# A minibinder at the surface of an ArsR/SmtB transcription factor

The target was a metalloregulator ArsR/SmtB family transcription factor from Actinomycetes.

Target sequence: MNASPAVDGVVVELCAVLGDETRWQILTLLGARAASASELSRELPVSRQAIAKHLELLAQVGLAERERAGREVRYRALGSRLTELAEQLETIGRGWDVRLARLKDVAESLPQE

Starting binder sequence: QKLEFDQEAYDFFSDLAKEAKDEEFREGFESTADFLKNVAEQSESDYWYALVIGYDLADDYEEQLAQ

Predicted complex (target, then binder):
């Protein structure tokens, strides 16, 4: 069984979550400071219910962390998952470049007529 | 993570549901309380979503009363 589907599945999931403009705006604001759905709804033209759903999607994939203080739930952005994604994408890209370089070496070393 | 019944939160939303005269507030607090009561039937994300919405609704309600 190949291991690529498992890695690709994680990468695809994170990219899908990051690929929504509203979720990206939310994540950017959370990067500056922890915030609640109510606080974010004052800064974005998005309902509190929609923001709460976005926040939970971010938490599910590890891009945000919940912080509960009494009756307030705030979220904080987590950089570690983004760093992991960047490393995975870099590894994939380097792997393609290495494979391409090997094909070039083989082609150039072939006998010429 | 195992979700556990939060008696304090349940009582809080149940009490607000009994106090609220506005139908939207009352129904929202009742829905939150029912959701918290049925903890075994919830995913973690749905549970946290319900708490977030419920407490936000309580904040709105308290702001309205402070007017």
């Amino acid at each position: 069984m190949n291991a690529s589907p498992a890695v690709d599945g994680v990468v695809v999931e994170l990219c899908a979550v990051l690929g929504d403009e509203t979720r990206w705006q939310i994540l950017t604001l959370l990067g500056a400071r922890a915030a609640s759905a109510s606080e974010l709804s004052r800064e974005l033209p998005v309902s509190r219910q929609a923001i709460a759903k976005h926040l939970e999607l971010l938490a599910q994939v590890g891009l945000a962390e919940r912080e509960r203080a009494g009756r307030e739930v705030r979220y904080r952005a987590l950089g570690s998952r983004l760093t992991e994604l960047a490393e995975q994408l870099e590894t994939i890209g380097r792997g393609w470049d290495v494979r391409l370089a090997r094909l070039k070496d083989v082609a150039e070393s072939l006998p010429q007529e | 993570q195992k979700l556990e019944f939060d008696q304090e939160a349940y009582d809080f939303f149940s009490d607000l549901a009994k106090e609220a005269k506005d139908e939207e507030f009352r129904e929202g607090f009742e829905s939150t309380a029912d959701f918290l009561k049925n903890v075994a039937e919830q995913s973690e994300s749905d549970y946290w979503y319900a708490l977030v919405i419920g407490y936000d609704l309580a904040d709105d309600y308290e702001e309205q009363l402070a007017q």

All structures and binding effects described here were computed, and none was measured.

## Along the binder's third helix

Step 1 changed Y to Q at position 55 of the starting binder. That design had no reliably modelled placement on the target, so no partner could be assigned to the tyrosine. The substitution was predicted to be damaging. The variant's placement was just as uncertain, leaving no contacts to explain the result, and the starting design remained the current lead.

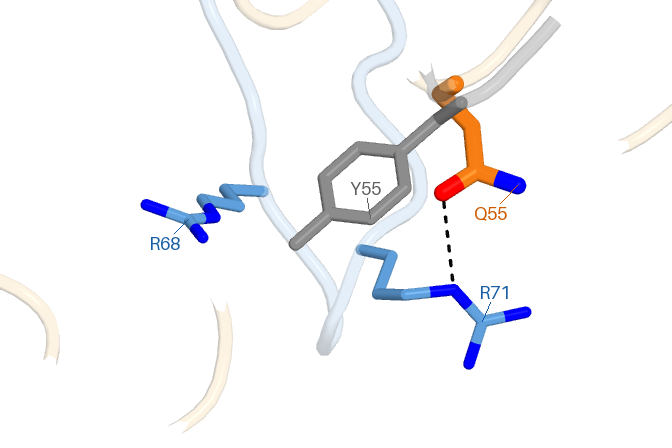
Y to Q at binder position 55 near target R68 and R71, with the old side chain in gray, the new one in orange and target residues in blue. Only one of the repeated predictions is pictured each time, with dashes for its possible hydrogen bonds; the text counts only contacts that most of the models share.

Step 2 substituted Y to N at position 49, another tyrosine without known partners. Predicted binding was weaker. A small amide had replaced a broad aromatic ring, but with neither design docked convincingly, the loss could not be traced to an interaction.

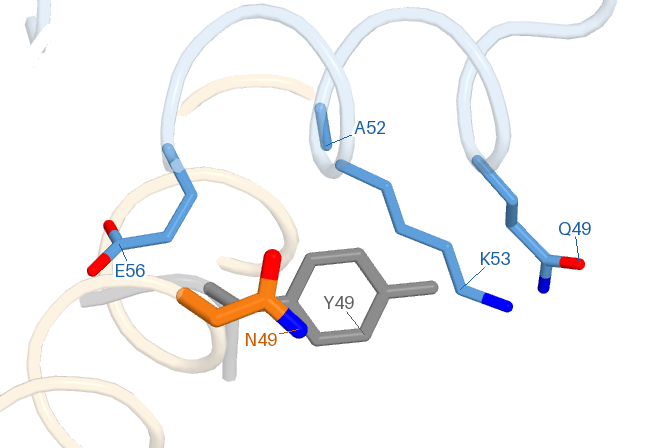
Y to N at binder position 49, with target Q49, A52, K53 and E56.

Step 3 combined S to N at position 45 with Y to F at position 49, where neither original residue had a dependable contact. The variant was a poorer predicted binder. Its position on the target remained unresolved, and the effects of enlarging the serine and removing the tyrosine hydroxyl could not be separated.

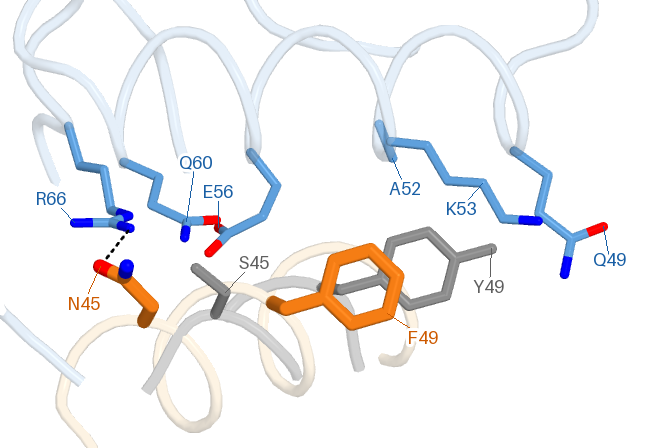
Y to F at binder position 49 and S to N at position 45, with target Q49, A52, K53, E56, Q60 and R66.

Step 4 changed D to P at position 60, whose contacts were likewise undefined. Computed binding went down, and no trustworthy complex emerged. Proline lacks the backbone NH that a helix uses for hydrogen bonding, so it may have disturbed the third helix as well as removing a charge.

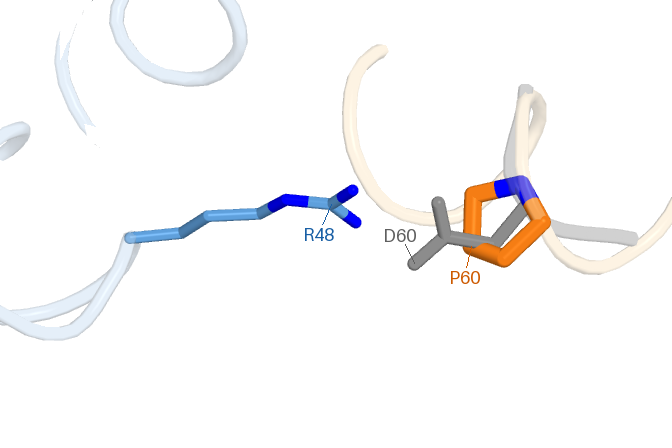
D to P at binder position 60, with target R48.

Step 5, again from the starting design, paired W to Y at position 48 with Y to Q at position 55. Neither old residue had established partners. The pair was predicted to be advantageous and became the current lead.

The binder now adopted a well-defined pose. Its Y48 lay against target E56, R66, R68 and V73, while its Q55 rested on target R71 and hydrogen-bonded to it. Because the glutamine alone had been unfavorable in step 1, the gain appeared to need the change at position 48, where tyrosine may have fitted a site too tight for tryptophan. Whether the glutamine also helped in this setting was not tested.

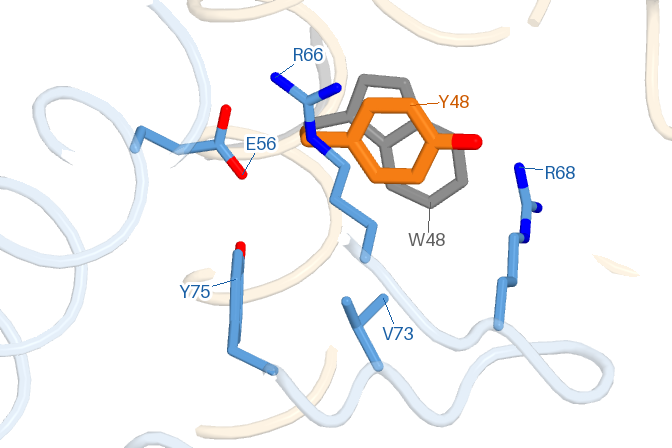
W to Y at binder position 48, with target E56, R66, R68, V73 and Y75.

Step 6 substituted D to I at position 56, where the aspartate had leaned against target R48. Predicted binding was stronger, and the isoleucine was carried forward. It touched the same arginine, although binder I53 lost contact with target A52. Arginine has a hydrocarbon stem beneath its charged tip, and isoleucine probably covered that stem better than an aspartate that had formed no salt bridge there.

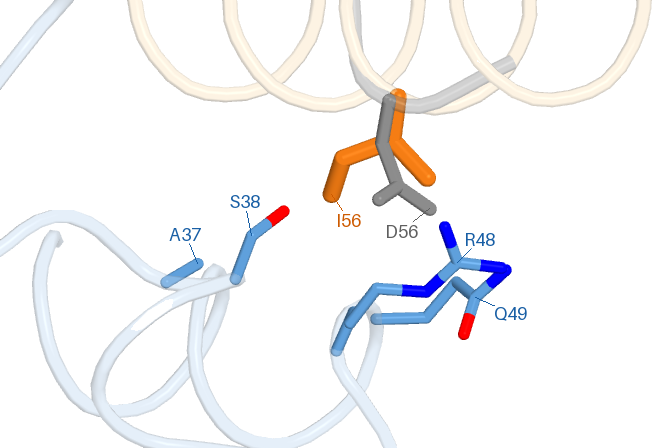
D to I at binder position 56, with target A37, S38, R48 and Q49.

## Around target R68 and R71

Step 7 changed F to D at position 13, in the binder's first helix, where the ring had rested against target R71. The substitution was predicted to be severely deleterious. The model no longer placed the binder with any confidence. Although aspartate could in principle pair with arginine, this position seemed to need the ring, whether to support R71 or to hold the binder's helices together.

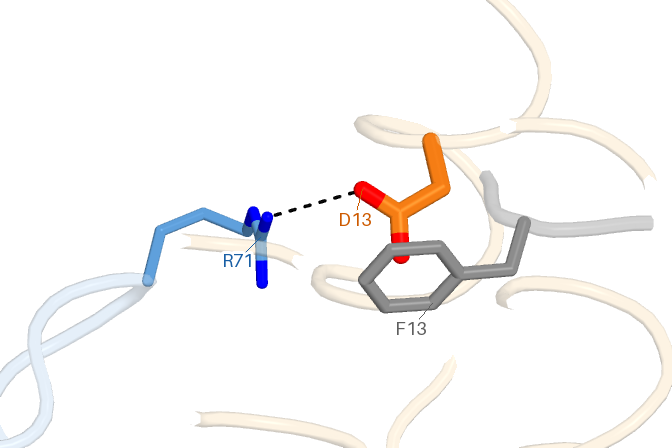
F to D at binder position 13, with target R71.

Step 8 substituted A to E at position 9, where the alanine had only grazed target R68 and R71. Computed binding went down. The glutamate formed salt bridges with both arginines, but binder D6 lost its salt bridge to R68, binder Y47 lost its hydrogen bond to R68, and binder F13 came away from R71. The new charge apparently competed for arginines that already had good partners.

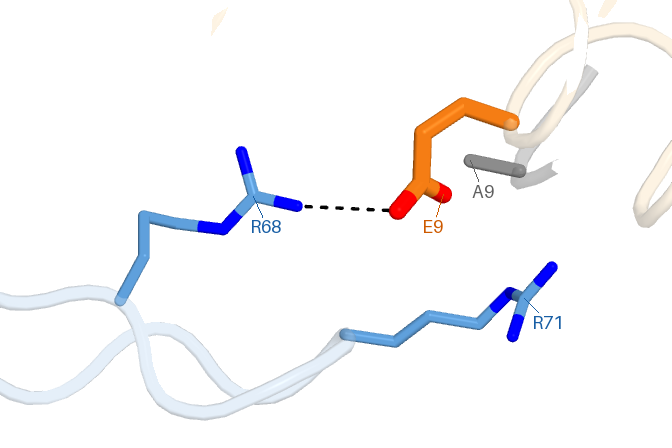
A to E at binder position 9, with target R68 and R71.

Step 9 changed F to A at position 12, removing another ring that lay against target R71. Predicted binding was much weaker. The alanine hardly reached the arginine, and the hydrogen bond from binder Y47 to target R68 disappeared. New contacts from the third helix to target S38, E72 and Y75 did not compensate. Together with step 7, this suggested that R71 was best held by both phenylalanines.

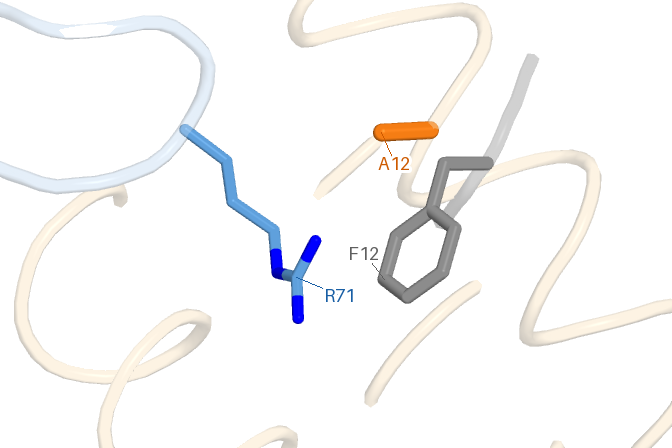
F to A at binder position 12, with target R71.

Step 10 substituted D to E at position 6, a loop residue that had formed a salt bridge with target R68. The variant was a far poorer predicted binder. Despite its identical charge, the glutamate found no lasting partner. Binder Y47 and L51 also lost their contacts with R68, and F13 its contact with target R71. Binder F5 and Y48 made new contacts with R68, and S45 with target E56, to no net benefit. One extra methylene probably put the carboxylate out of register and rearranged its surroundings.

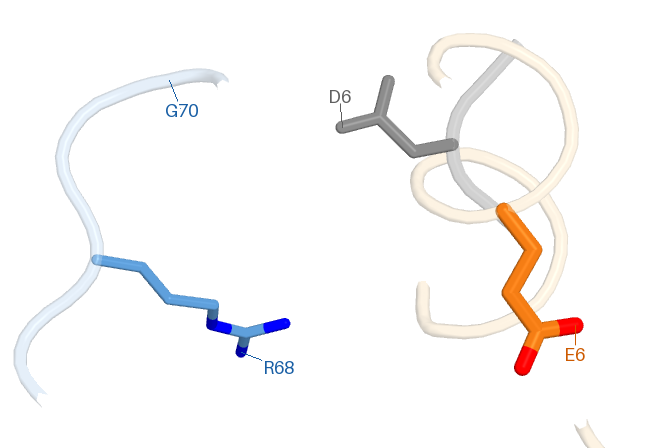
D to E at binder position 6, with target R68 and G70.

Step 11 combined Q to S at position 42 with Y to W at position 47. The glutamine, in a loop, had made no persistent target contact, while the tyrosine had hydrogen-bonded to target R68. The pair was predicted to be beneficial, and both substitutions entered the current lead. Binder S42 also stayed clear of the target, and W47 settled against R68. A broad indole is well suited to an arginine's surface and offered a plausible explanation, but an effect of the serine on the loop could not be excluded.

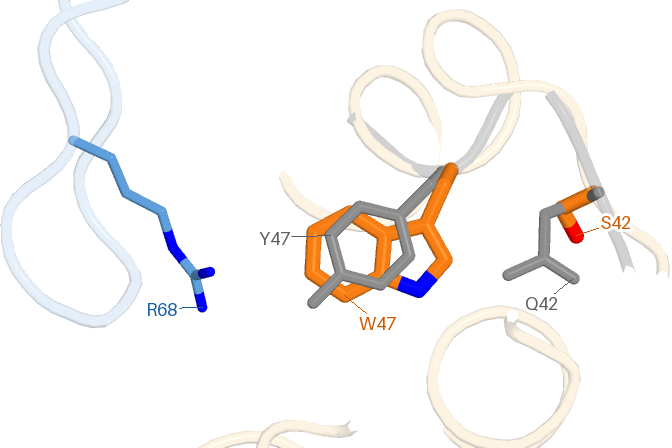
Y to W at binder position 47 and Q to S at position 42, with target R68.

## Facing the target helix from R48 to E56

Step 12 changed I to T at position 53, where the isoleucine had pressed against target Q49. Computed binding went up, and this variant became the current lead. The threonine only brushed target Q49 and A52, so the contacts did not account for the gain. A smaller, more polar residue may simply have been easier to accommodate beside the glutamine.

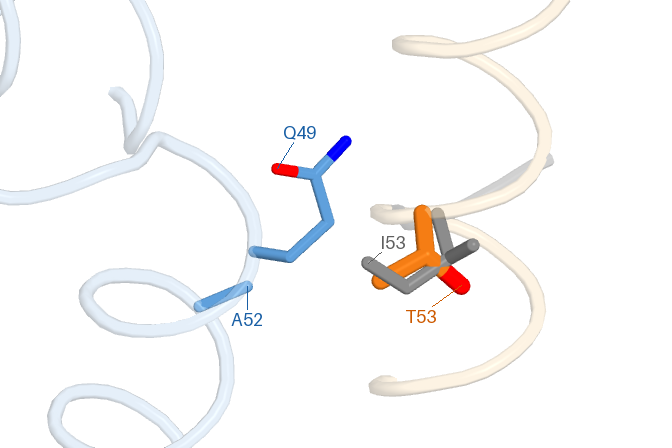
I to T at binder position 53, with target Q49 and A52.

Step 13 substituted Y to Q at position 49, whose ring had covered target A52 and K53. The substitution was predicted to be damaging. The new glutamine made only glancing contact with those residues and target E56, although binder L51 gained contact with target V73. A flexible amide probably could not replace the flat surface that tyrosine offered to the alanine's methyl group and the lysine's stem.

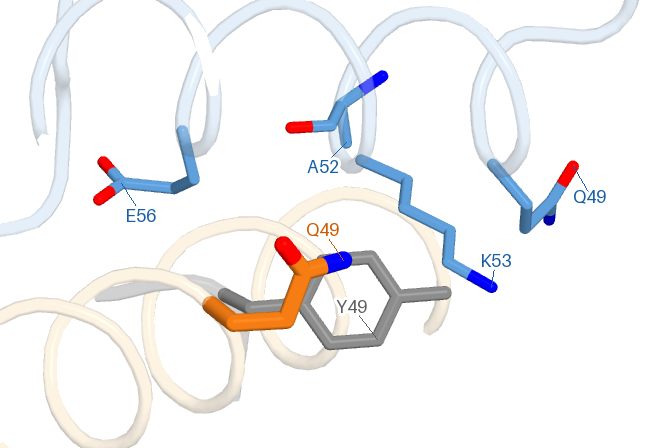
Y to Q at binder position 49, with target Q49, A52, K53 and E56.

Step 14 paired Y to F at position 48 with I to D at position 56. The tyrosine had sat among target E56, R66, R68 and V73, and the isoleucine against target R48. Predicted binding fell sharply. Both new residues kept the same neighbors, but binder S45 lost its hydrogen bond to target E56. Restoring the aspartate reversed the favorable substitution of step 6 and probably contributed. The cost of removing the tyrosine hydroxyl, if any, was not isolated.

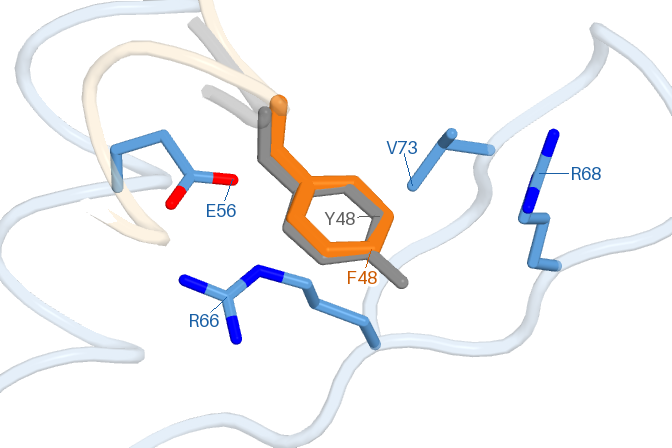
Y to F at binder position 48, with target E56, R66, R68 and V73.

Step 15 combined W to Y at position 47 with Y to D at position 49. The old residues had lain against target R68 and against target A52 and K53, respectively. The pair was predicted to be strongly deleterious.

Binder Y47 regained its hydrogen bond to R68, but binder D49 sat close to the like charge of target E56. Binder E44 lost its packing and salt bridge with target R66, and binder Y48 parted from E56. Gains elsewhere, including a salt bridge from binder E63 to target R48, did not make up the difference. Repulsion and reduced aromatic surface were both plausible causes, and neither substitution could be blamed alone.

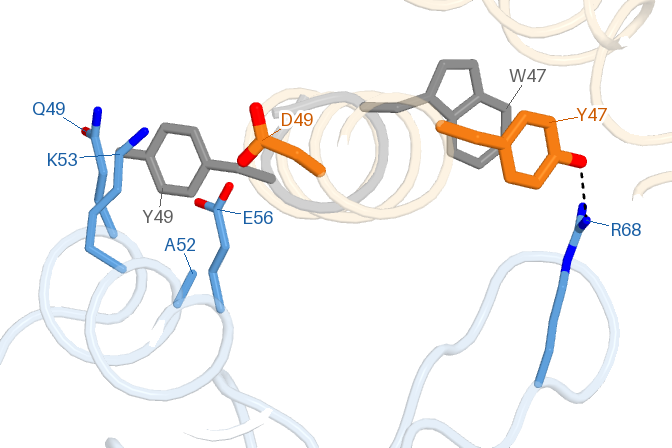
Y to D at binder position 49 and W to Y at position 47, with target Q49, A52, K53, E56 and R68.

Step 16 changed I to V at position 56, shortening the side chain that rested on target R48. The variant was a much poorer predicted binder. Valine touched target R48 and Q49, and contacts appeared from binder Y49 to target E56, T53 to target Q49, and D59 to target S38. Near the start of the helix, however, binder E44 let go of target R66 and binder S45 of target E56. The smaller residue may have let the helix shift, implying that size mattered here as well as hydrophobicity.

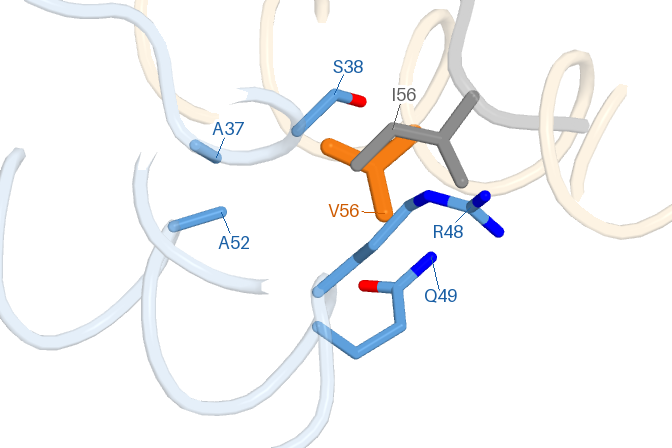
I to V at binder position 56, with target A37, S38, R48, Q49 and A52.

## The interface as a whole

The best design was the current lead from step 12, a far better predicted binder than the start, with a confidently modelled interface. It carried Q to S at position 42, Y to W at 47, W to Y at 48, I to T at 53, Y to Q at 55 and D to I at 56.

Final binder sequence: QKLEFDQEAYDFFSDLAKEAKDEEFREGFESTADFLKNVAESSESDWYYALVTGQILADDYEEQLAQ

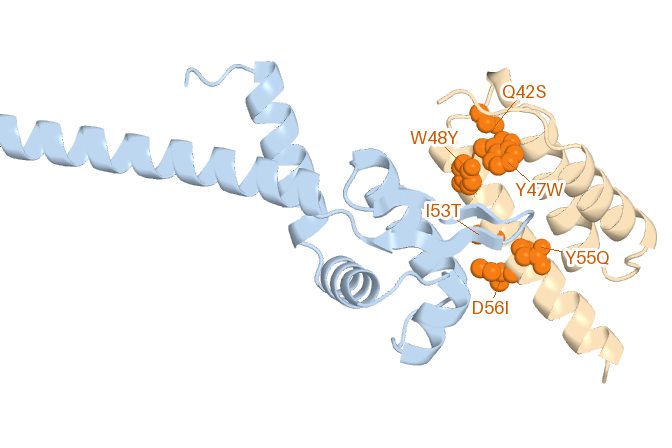
The whole final complex, with the target in pale blue, the binder in pale orange and the side chains that differ from the start as orange spheres.

The predictions favored covering the target's arginines with aromatic or aliphatic side chains, supported by precisely placed polar groups. Target R71 was held by binder F12 and F13, with a small A9 and a hydrogen bond from Q55. Target R68 took a short acid at binder position 6 and packing from W47, while binder L51 touched both arginines. Binder Y48 bridged target E56, R66, R68 and V73, and binder Y49 covered target A52 and K53. At target R48, the preferred partner at binder position 56 was isoleucine, and position 53 favored threonine over isoleucine. Salt bridges from binder E44 to target R66 and binder D60 to target R48, the hydrogen bond from binder S45 to target E56, and packing by binder V52 completed the modelled interface.

The predictions argued against removing the rings at binder positions 12, 13 and 49, lengthening the acid at 6, shortening the isoleucine at 56, or placing proline at 60. They also disfavored adding acids at positions 9 and 13, and probably at 49, beside target E56. Even on this arginine-rich surface, fit and packing appeared to count for more than extra negative charge.